# Reading a nanobody interface on a uracil-DNA glycosylase-like protein

The surface covered by this nanobody is built from two helical stretches of the target. One lies near the start of the chain and runs into a loop, while the other comes from much later in the sequence. Together they present a mixture of nonpolar, polar and charged side chains. The target is a bacterial uracil-DNA glycosylase-like domain-containing protein, and the sequence here may be just one domain of it.

Target sequence: MKPAAFVQELASYRFKDAFNPYADACPDFDTDEAPAIRCRNLEAVLDAAMVRGIHSFWIARDLGYRGGRRTGLALTDELHLAWHADLLGTAPLCRATKGPPVAERTASVVWRMLKSIEQPIFLWNVFPFHPHAAGQPMTNRCHTKSERLACKPLLEALIAALKPKHLVAIGRDAQSALADLDLDATAVRHPSYGGQNEFVGALEALYSVQGRSAPQTQLHLL

Starting nanobody: QVQLQESGGGLVQAGGSLKLSCTASGLTLSRYWAGWFRQIARKKREFVASISPPLGLTNYLDSVKGRFIISRDDAKNTLYLQMNSLKPEDTAVYYCAAAKRGRGGLEPDGYDYWGQGTQVTVSS

The predicted pose of the binder on its target:
Amino acid sequence: MKPAAFVQELASYRFKDAFNPYADACPDFDTDEAPAIRCRNLEAVLDAAMVRGIHSFWIARDLGYRGGRRTGLALTDELHLAWHADLLGTAPLCRATKGPPVAERTASVVWRMLKSIEQPIFLWNVFPFHPHAAGQPMTNRCHTKSERLACKPLLEALIAALKPKHLVAIGRDAQSALADLDLDATAVRHPSYGGQNEFVGALEALYSVQGRSAPQTQLHLL
Amino acid sequence: QVQLQESGGGLVQAGGSLKLSCTASGLTLSRYWAGWFRQIARKKREFVASISPPLGLTNYLDSVKGRFIISRDDAKNTLYLQMNSLKPEDTAVYYCAAAKRGRGGLEPDGYDYWGQGTQVTVSS
């Protein structure tokens, strides 16, 4: 798989009431170059992932309008573009939007956890676009079963190319969506709505057993 | 102008095989979502298989998965559907279709260009 071809294919998708950050531009927030910038961001991440190798995937449900819709990068708001570049050793990652950068509420918890793990992690979504309510583009909805089935080949292509040892589902909705696609993933609680301690604790146990301190039998009890 | 022309339909016994072809003119298929749909009289068109640009990622209707194989020959600008282990319920008019951007190739409303159709009849 060539990263540029993957990103070009991603840009070819169109869904009703969904924003494709690799092809579409928001007139309110985006620069004229925003789709091209988000394509280059993802291409840079994929280039680095292919060279470095990937231990595991962290997979959330959908792109959010405050995060991945703006950056083109899963689980990544504009304040953590540089952190994402450092995680995998990418070429510089750039903002695609005008005005002040926008934060996504739980991103500091997610990115501090990512920095503490000394394994290369690839970030993705079951549905790699931003689904929104009809007529309300600055909302988040859950993707449909039809939408995730349409995107299953994209996730399978990434798994085949990057060959992760583990799939980690971020949140119960992501776990359920992956199970519906017949993909086995270890679930961790999403850090929103009081989930921070469970999120951190589960990931510390998972990755510490893989390379740090905790014995395997402790993960069995989680 | 864009034309999609199907061929290869016909009568076959259950358990048999057919290979459908769809030759395109006026567009480069490797830059388009391409798919096969089928229609039984007075019913809506049903998705059968799709292939994406440029990676050529495929999707299939569950009931044909493992029996049908979609493919594309870029040099001949031709889409194929290899249909194996055919069943009487596969009897339909088969259409090829193409679109510049697709909803993962699964919905007929997402396709801009259509062929005229080719009849496939599977006898018991």

Residues are numbered sequentially along each chain, without an antibody numbering scheme. All structures and outcomes here are computed predictions, and real binding may differ.

At the start, the binder's CDR1 loop places Trp33 against target Ser12 and Tyr13. CDR2 spans both helical stretches and gathers around target Glu9, while CDR3 reaches the target loop at Arg14 and Phe15. Each candidate makes one edit to the best design so far.

## 1. p.Leu55Phe

What is your best estimate: does p.Leu55Phe in CDR2 strengthen, weaken or preserve binding? It weakens it greatly, by this estimate.

Binder Leu55 nestles against target Ala5, Phe6 and Glu9, and its backbone hydrogen-bonds to Glu9. With phenylalanine, the nanobody cannot be placed reliably on the target. Both side chains are hydrophobic, so the difficulty may be shape, with a broad, rigid ring fitting poorly where a branched chain sits. Leu55 stays.

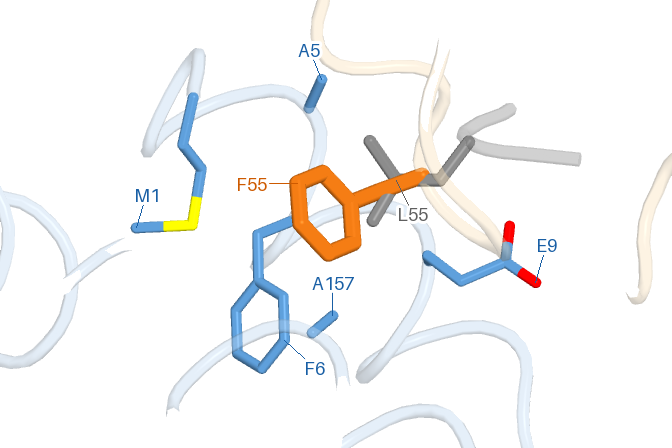
The site of p.Leu55Phe, with the old side chain in gray, the new one in orange, and target Met1, Ala5, Phe6, Glu9 and Ala157 in blue. In every panel, a dashed line is a polar contact in that particular model; only those that persist from model to model count as bonds in the text.

## 2. p.Trp33Leu

True or false: p.Trp33Leu in CDR1 is predicted to make the nanobody a weaker binder? True, its predicted binding becomes far weaker.

Binder Trp33 lies against target Tyr13 and hydrogen-bonds to the side chain and backbone of Ser12. Leucine has neither the wide aromatic face nor the ring NH, which may be why no dependable bound arrangement emerges. The starting design remains the best so far.

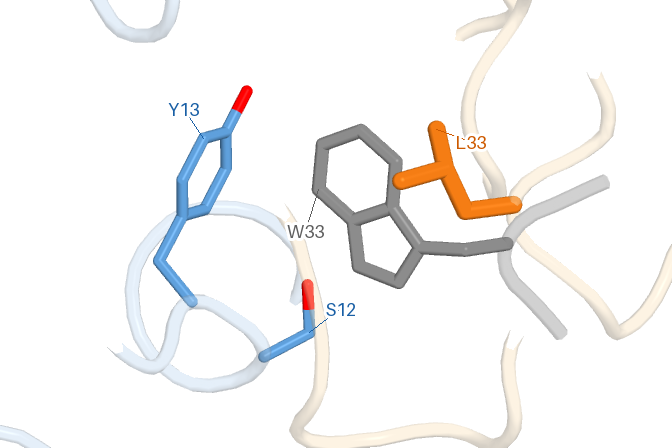
The edit p.Trp33Leu beside target Ser12 and Tyr13.

## 3. p.Gly102Tyr

How would binding shift if CDR3 took on p.Gly102Tyr? It is predicted to weaken.

Binder Gly102 forms backbone-to-backbone hydrogen bonds with target Ser12 and Arg14. Tyrosine keeps these and adds contact with target Tyr13, Phe15 and Ala150, but other residues shift. Binder Trp33 loses its bond to the Ser12 backbone, and binder Arg103 trades Phe15 for Arg14. Binder Arg101 loses its backbone bond to Arg14, and their positive charges now lie close together. These disturbances seem to outweigh the added packing, and the edit is dropped.

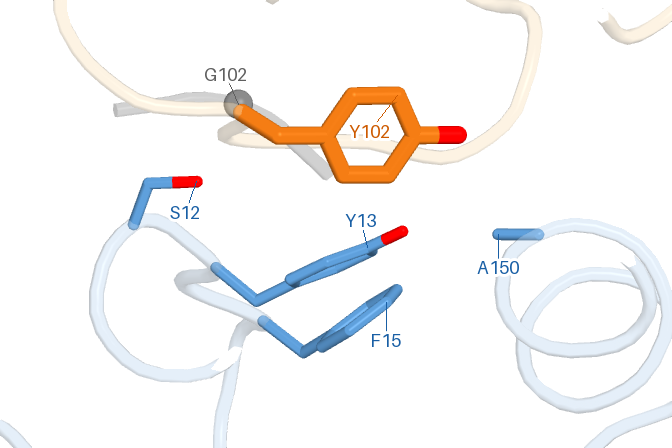
The edit p.Gly102Tyr among target Ser12, Tyr13, Phe15 and Ala150.

## 4. p.Gly102Phe

Would you expect p.Gly102Phe to strengthen, weaken or preserve binding? It weakens it, by this prediction.

The ring reaches the same target residues as tyrosine did, and the backbone bond to target Arg14 survives, but the one to Ser12 goes. Although binder Gly104 gains a backbone bond to Arg14, binder Trp33 and Arg101 again lose hydrogen bonds, and the like charges again approach. The shared problem is probably the bulky ring or the loss of glycine's flexibility, since the hydroxyl is absent here. Gly102 stays.

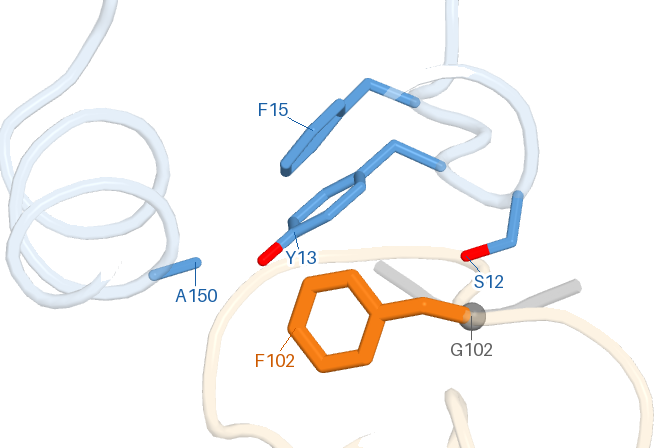
The edit p.Gly102Phe among target Ser12, Tyr13, Phe15 and Ala150.

## 5. p.Pro53Arg

True or false: p.Pro53Arg in CDR2 weakens the modelled binding? False, the nanobody is predicted to bind more strongly.

Proline and arginine alike only graze target Glu9 and Ser12. Elsewhere, binder Trp33 loses its bond to the Ser12 backbone, binder Ser52 its packing against Glu9, and binder Arg101 its backbone bond to target Arg14. The contacts do not explain the gain, though removing proline's constraint might help the loop settle. This candidate becomes the best design so far.

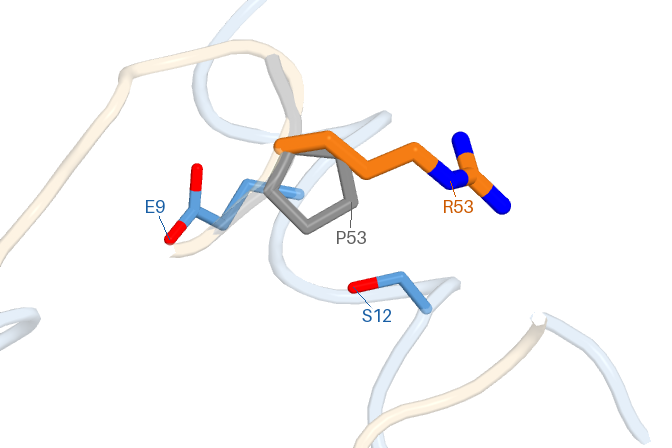
The edit p.Pro53Arg near target Glu9 and Ser12.

## 6. p.Arg53Gly

What would happen to binding with p.Arg53Gly at that same position? It would be expected to weaken.

Glycine only brushes target Glu9 and no longer reaches Ser12. Binder Pro54 loses touch with target Ala5, while binder Trp33 gains contact with Ser12 and binder Gly110 gains a backbone bond to target Arg14. This mixed exchange offers no clear cause, but glycine may leave CDR2 too mobile. The design with Arg53 is kept.

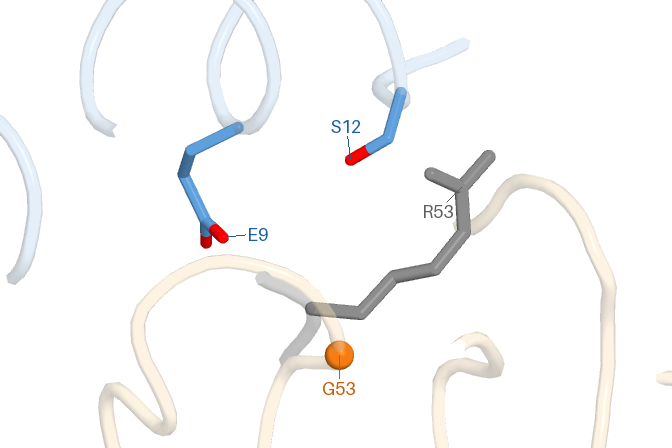
The edit p.Arg53Gly near target Glu9 and Ser12.

## 7. p.Leu55Phe

With binder Arg53 in place, do you estimate that p.Leu55Phe strengthens, weakens or preserves binding? It weakens it sharply, by this estimate.

Leucine still sits against target Ala5, Phe6 and Glu9 before the edit, and phenylalanine again leaves the complex without a trustworthy arrangement. The nearby change in CDR2 has apparently made the site no more accommodating to a ring. Leu55 is retained.

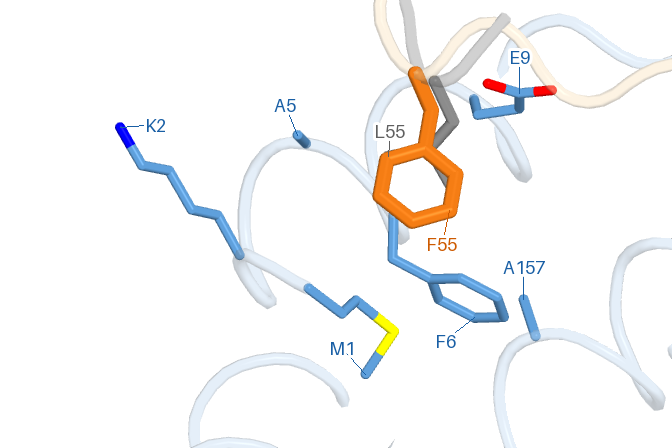
The edit p.Leu55Phe with target Met1, Lys2, Ala5, Phe6, Glu9 and Ala157.

## 8. p.Leu57Tyr

True or false: p.Leu57Tyr in CDR2 gives a weaker binder in the prediction? True, computed binding becomes weaker.

Binder Leu57 bridges the helical stretches, touching target Glu9, Pro153, Leu154 and Ala157. Tyrosine reaches all of these. However, binder Pro54 parts from target Ala5, binder Leu55 parts from target Phe6, and binder Asn59 loses a hydrogen bond to the backbone of target Leu149. The larger side chain may prop its neighbours away from the surface. The edit is set aside.

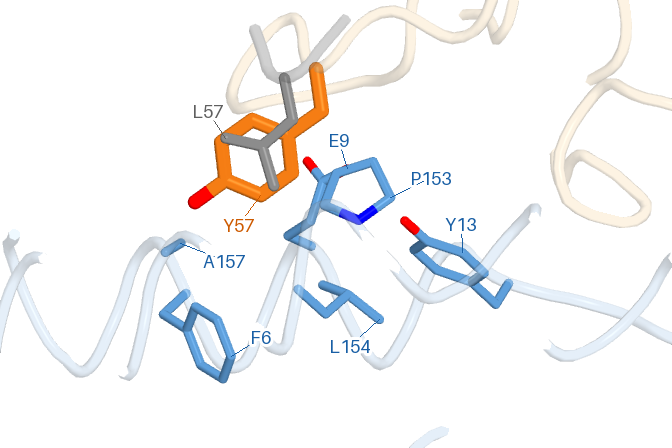
The edit p.Leu57Tyr with target Phe6, Glu9, Tyr13, Pro153, Leu154 and Ala157.

## 9. p.Arg53Ser

How would binding shift if the nanobody took on p.Arg53Ser? It is predicted to strengthen.

Serine, like arginine, makes only glancing contact with target Glu9 and Ser12, and binder Leu57 stops touching Glu9. Again the contacts leave the result unexplained. One reading is that this position shapes the loop, and that a small residue less rigid than proline but less flexible than glycine suits it. Ser53 is carried forward in the new best design so far.

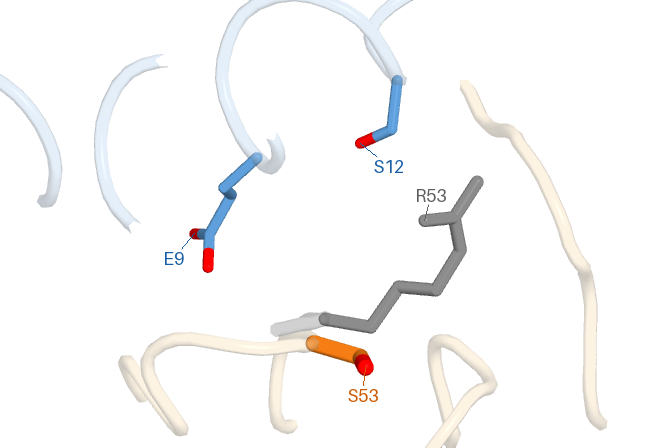
The edit p.Arg53Ser near target Glu9 and Ser12.

## 10. p.Ser52His

What is your estimate for p.Ser52His in CDR2: is binding strengthened, weakened or preserved? It is roughly preserved, by this estimate.

Binder Ser52 touches target Glu9 and hydrogen-bonds to it. Histidine keeps the contact without the bond, but the backbone of binder Gly56 now bonds to Glu9. Binder Trp33 also gains contact with target Ser12, and binder Leu55 with target Met1. The gains and the loss plausibly cancel, and Ser52 stays.

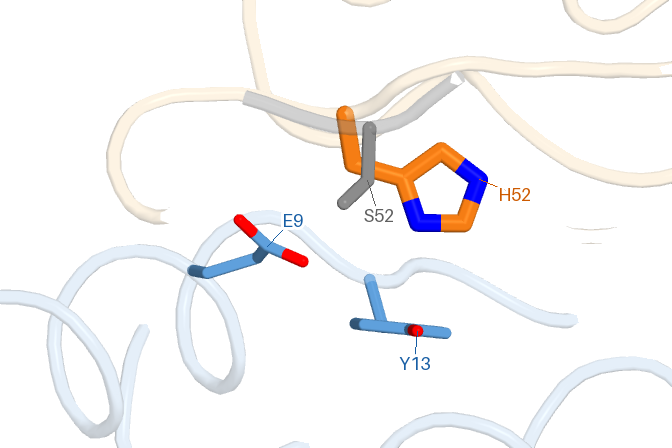
The edit p.Ser52His beside target Glu9 and Tyr13.

## 11. p.Leu55Lys

True or false: p.Leu55Lys is expected to make the nanobody a weaker binder? True, it is predicted to be much weaker.

No reliable placement is found, so there are no new contacts to interpret. Leucine offers a compact nonpolar surface to target Ala5 and Phe6, whereas lysine brings a long chain with a charged tip. Burying that charge is probably costly, even with target Glu9 nearby as a possible partner. The edit is discarded.

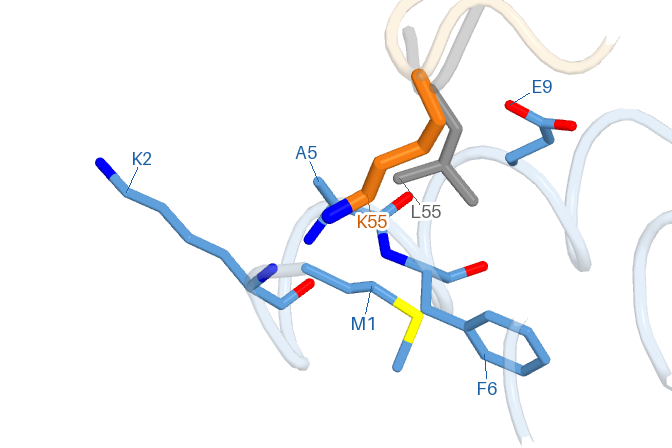
The p.Leu55Lys variant laid onto the earlier design's pose, with target Met1, Lys2, Ala5, Phe6 and Glu9.

## 12. p.Leu106Met

How would binding respond to p.Leu106Met in CDR3? It is expected to stay about the same.

Binder Leu106 rests on target Leu149 and Ala150, and methionine does likewise. This patch seems to accept either of these similarly sized nonpolar chains. With no clear gain, Leu106 is kept.

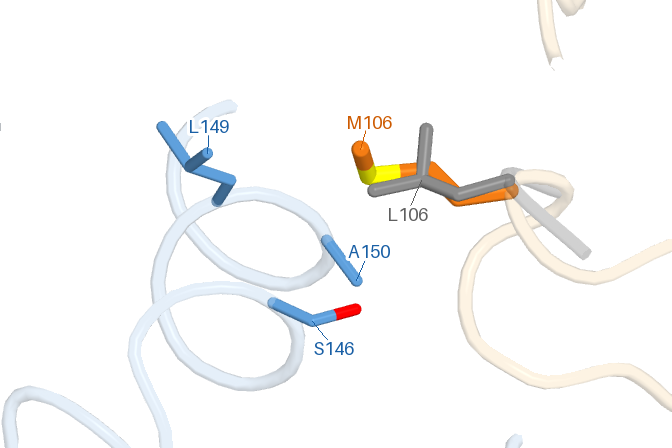
The edit p.Leu106Met beside target Ser146, Leu149 and Ala150.

## 13. p.Arg103Tyr

Would you estimate that p.Arg103Tyr in CDR3 strengthens, weakens or preserves binding? It strengthens it, by this estimate.

Binder Arg103 leans only on target Phe15, whereas tyrosine lies along Ser12, Tyr13, Arg14 and Phe15. In exchange, binder Trp33 loses its hydrogen bond to Ser12, and binder Arg101 loses both its contact with Ser12 and its bond to the Tyr13 backbone. The ring's broader coverage appears to outweigh these losses, and removing a positive charge near target Arg14 may also help. Tyr103 is carried forward.

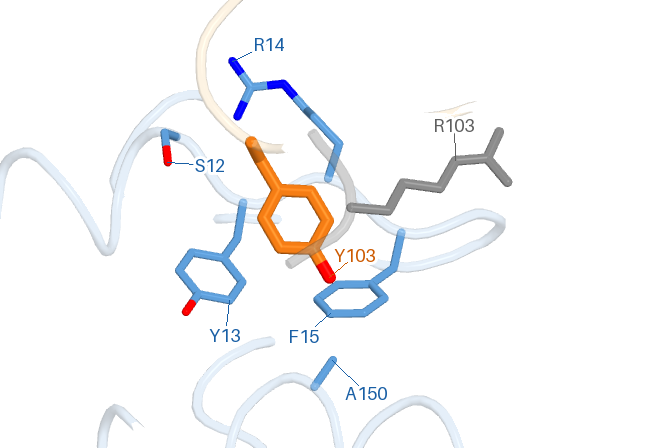
The edit p.Arg103Tyr, with the old binder laid onto the new pose beside target Ser12, Tyr13, Arg14, Phe15 and Ala150.

## 14. p.Leu57Glu

True or false: p.Leu57Glu weakens the predicted binding? True, the modelled binding becomes far weaker.

In the best design so far, binder Leu57 covers target Pro153, Leu154 and Ala157. These nonpolar side chains offer a carboxylate nothing to replace the water it would shed, which likely explains why the glutamate variant has no convincing bound position. Leu57 stays.

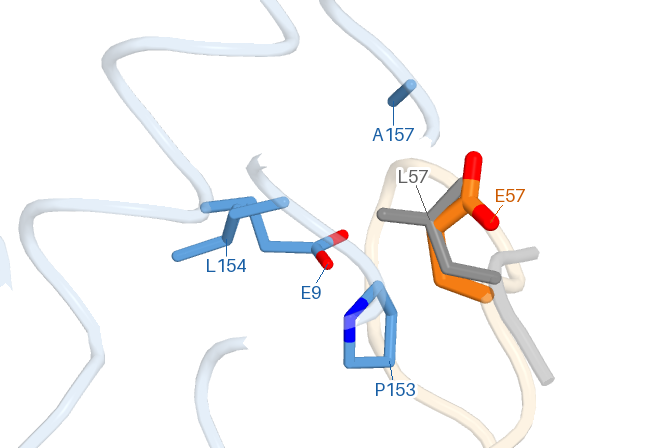
The edit p.Leu57Glu with target Glu9, Pro153, Leu154 and Ala157.

## What this target wants from a binder

The best design overall is candidate 13, which differs from the start by p.Pro53Ser and p.Arg103Tyr. It is predicted to bind far better than the starting nanobody, and its interface is modelled with confidence.

Final nanobody: QVQLQESGGGLVQAGGSLKLSCTASGLTLSRYWAGWFRQIARKKREFVASISSPLGLTNYLDSVKGRFIISRDDAKNTLYLQMNSLKPEDTAVYYCAAAKRGYGGLEPDGYDYWGQGTQVTVSS

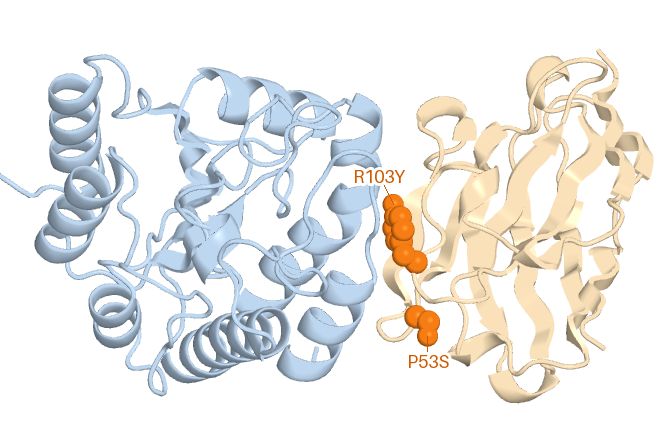
The whole final complex, with the target in pale blue, the binder in pale orange and the side chains changed by p.Pro53Ser and p.Arg103Tyr as orange spheres.

On the target's helices, the predictions favor leucine at binder positions 55 and 57, the first against target Ala5 and Phe6 and the second over Pro153, Leu154 and Ala157. Binder Pro54 and Asn59 extend this footprint, and either leucine or methionine serves at position 106. Target Glu9 takes hydrogen bonds from binder Ser52 and the CDR2 backbone, although histidine is tolerated at 52.

Toward the target's loop, the predictions favor aromatic side chains at particular places: binder Trp33 against target Tyr13, and binder Tyr103 along target Ser12 to Phe15. At binder position 53, which scarcely meets the target, serine fares best of the residues tried.

They disfavor lysine or phenylalanine at binder position 55, glutamate or tyrosine at 57, leucine at 33, glycine at 53, and aromatic rings in place of Gly102. Before counting a larger side chain as a gain, look at what its neighbours give up.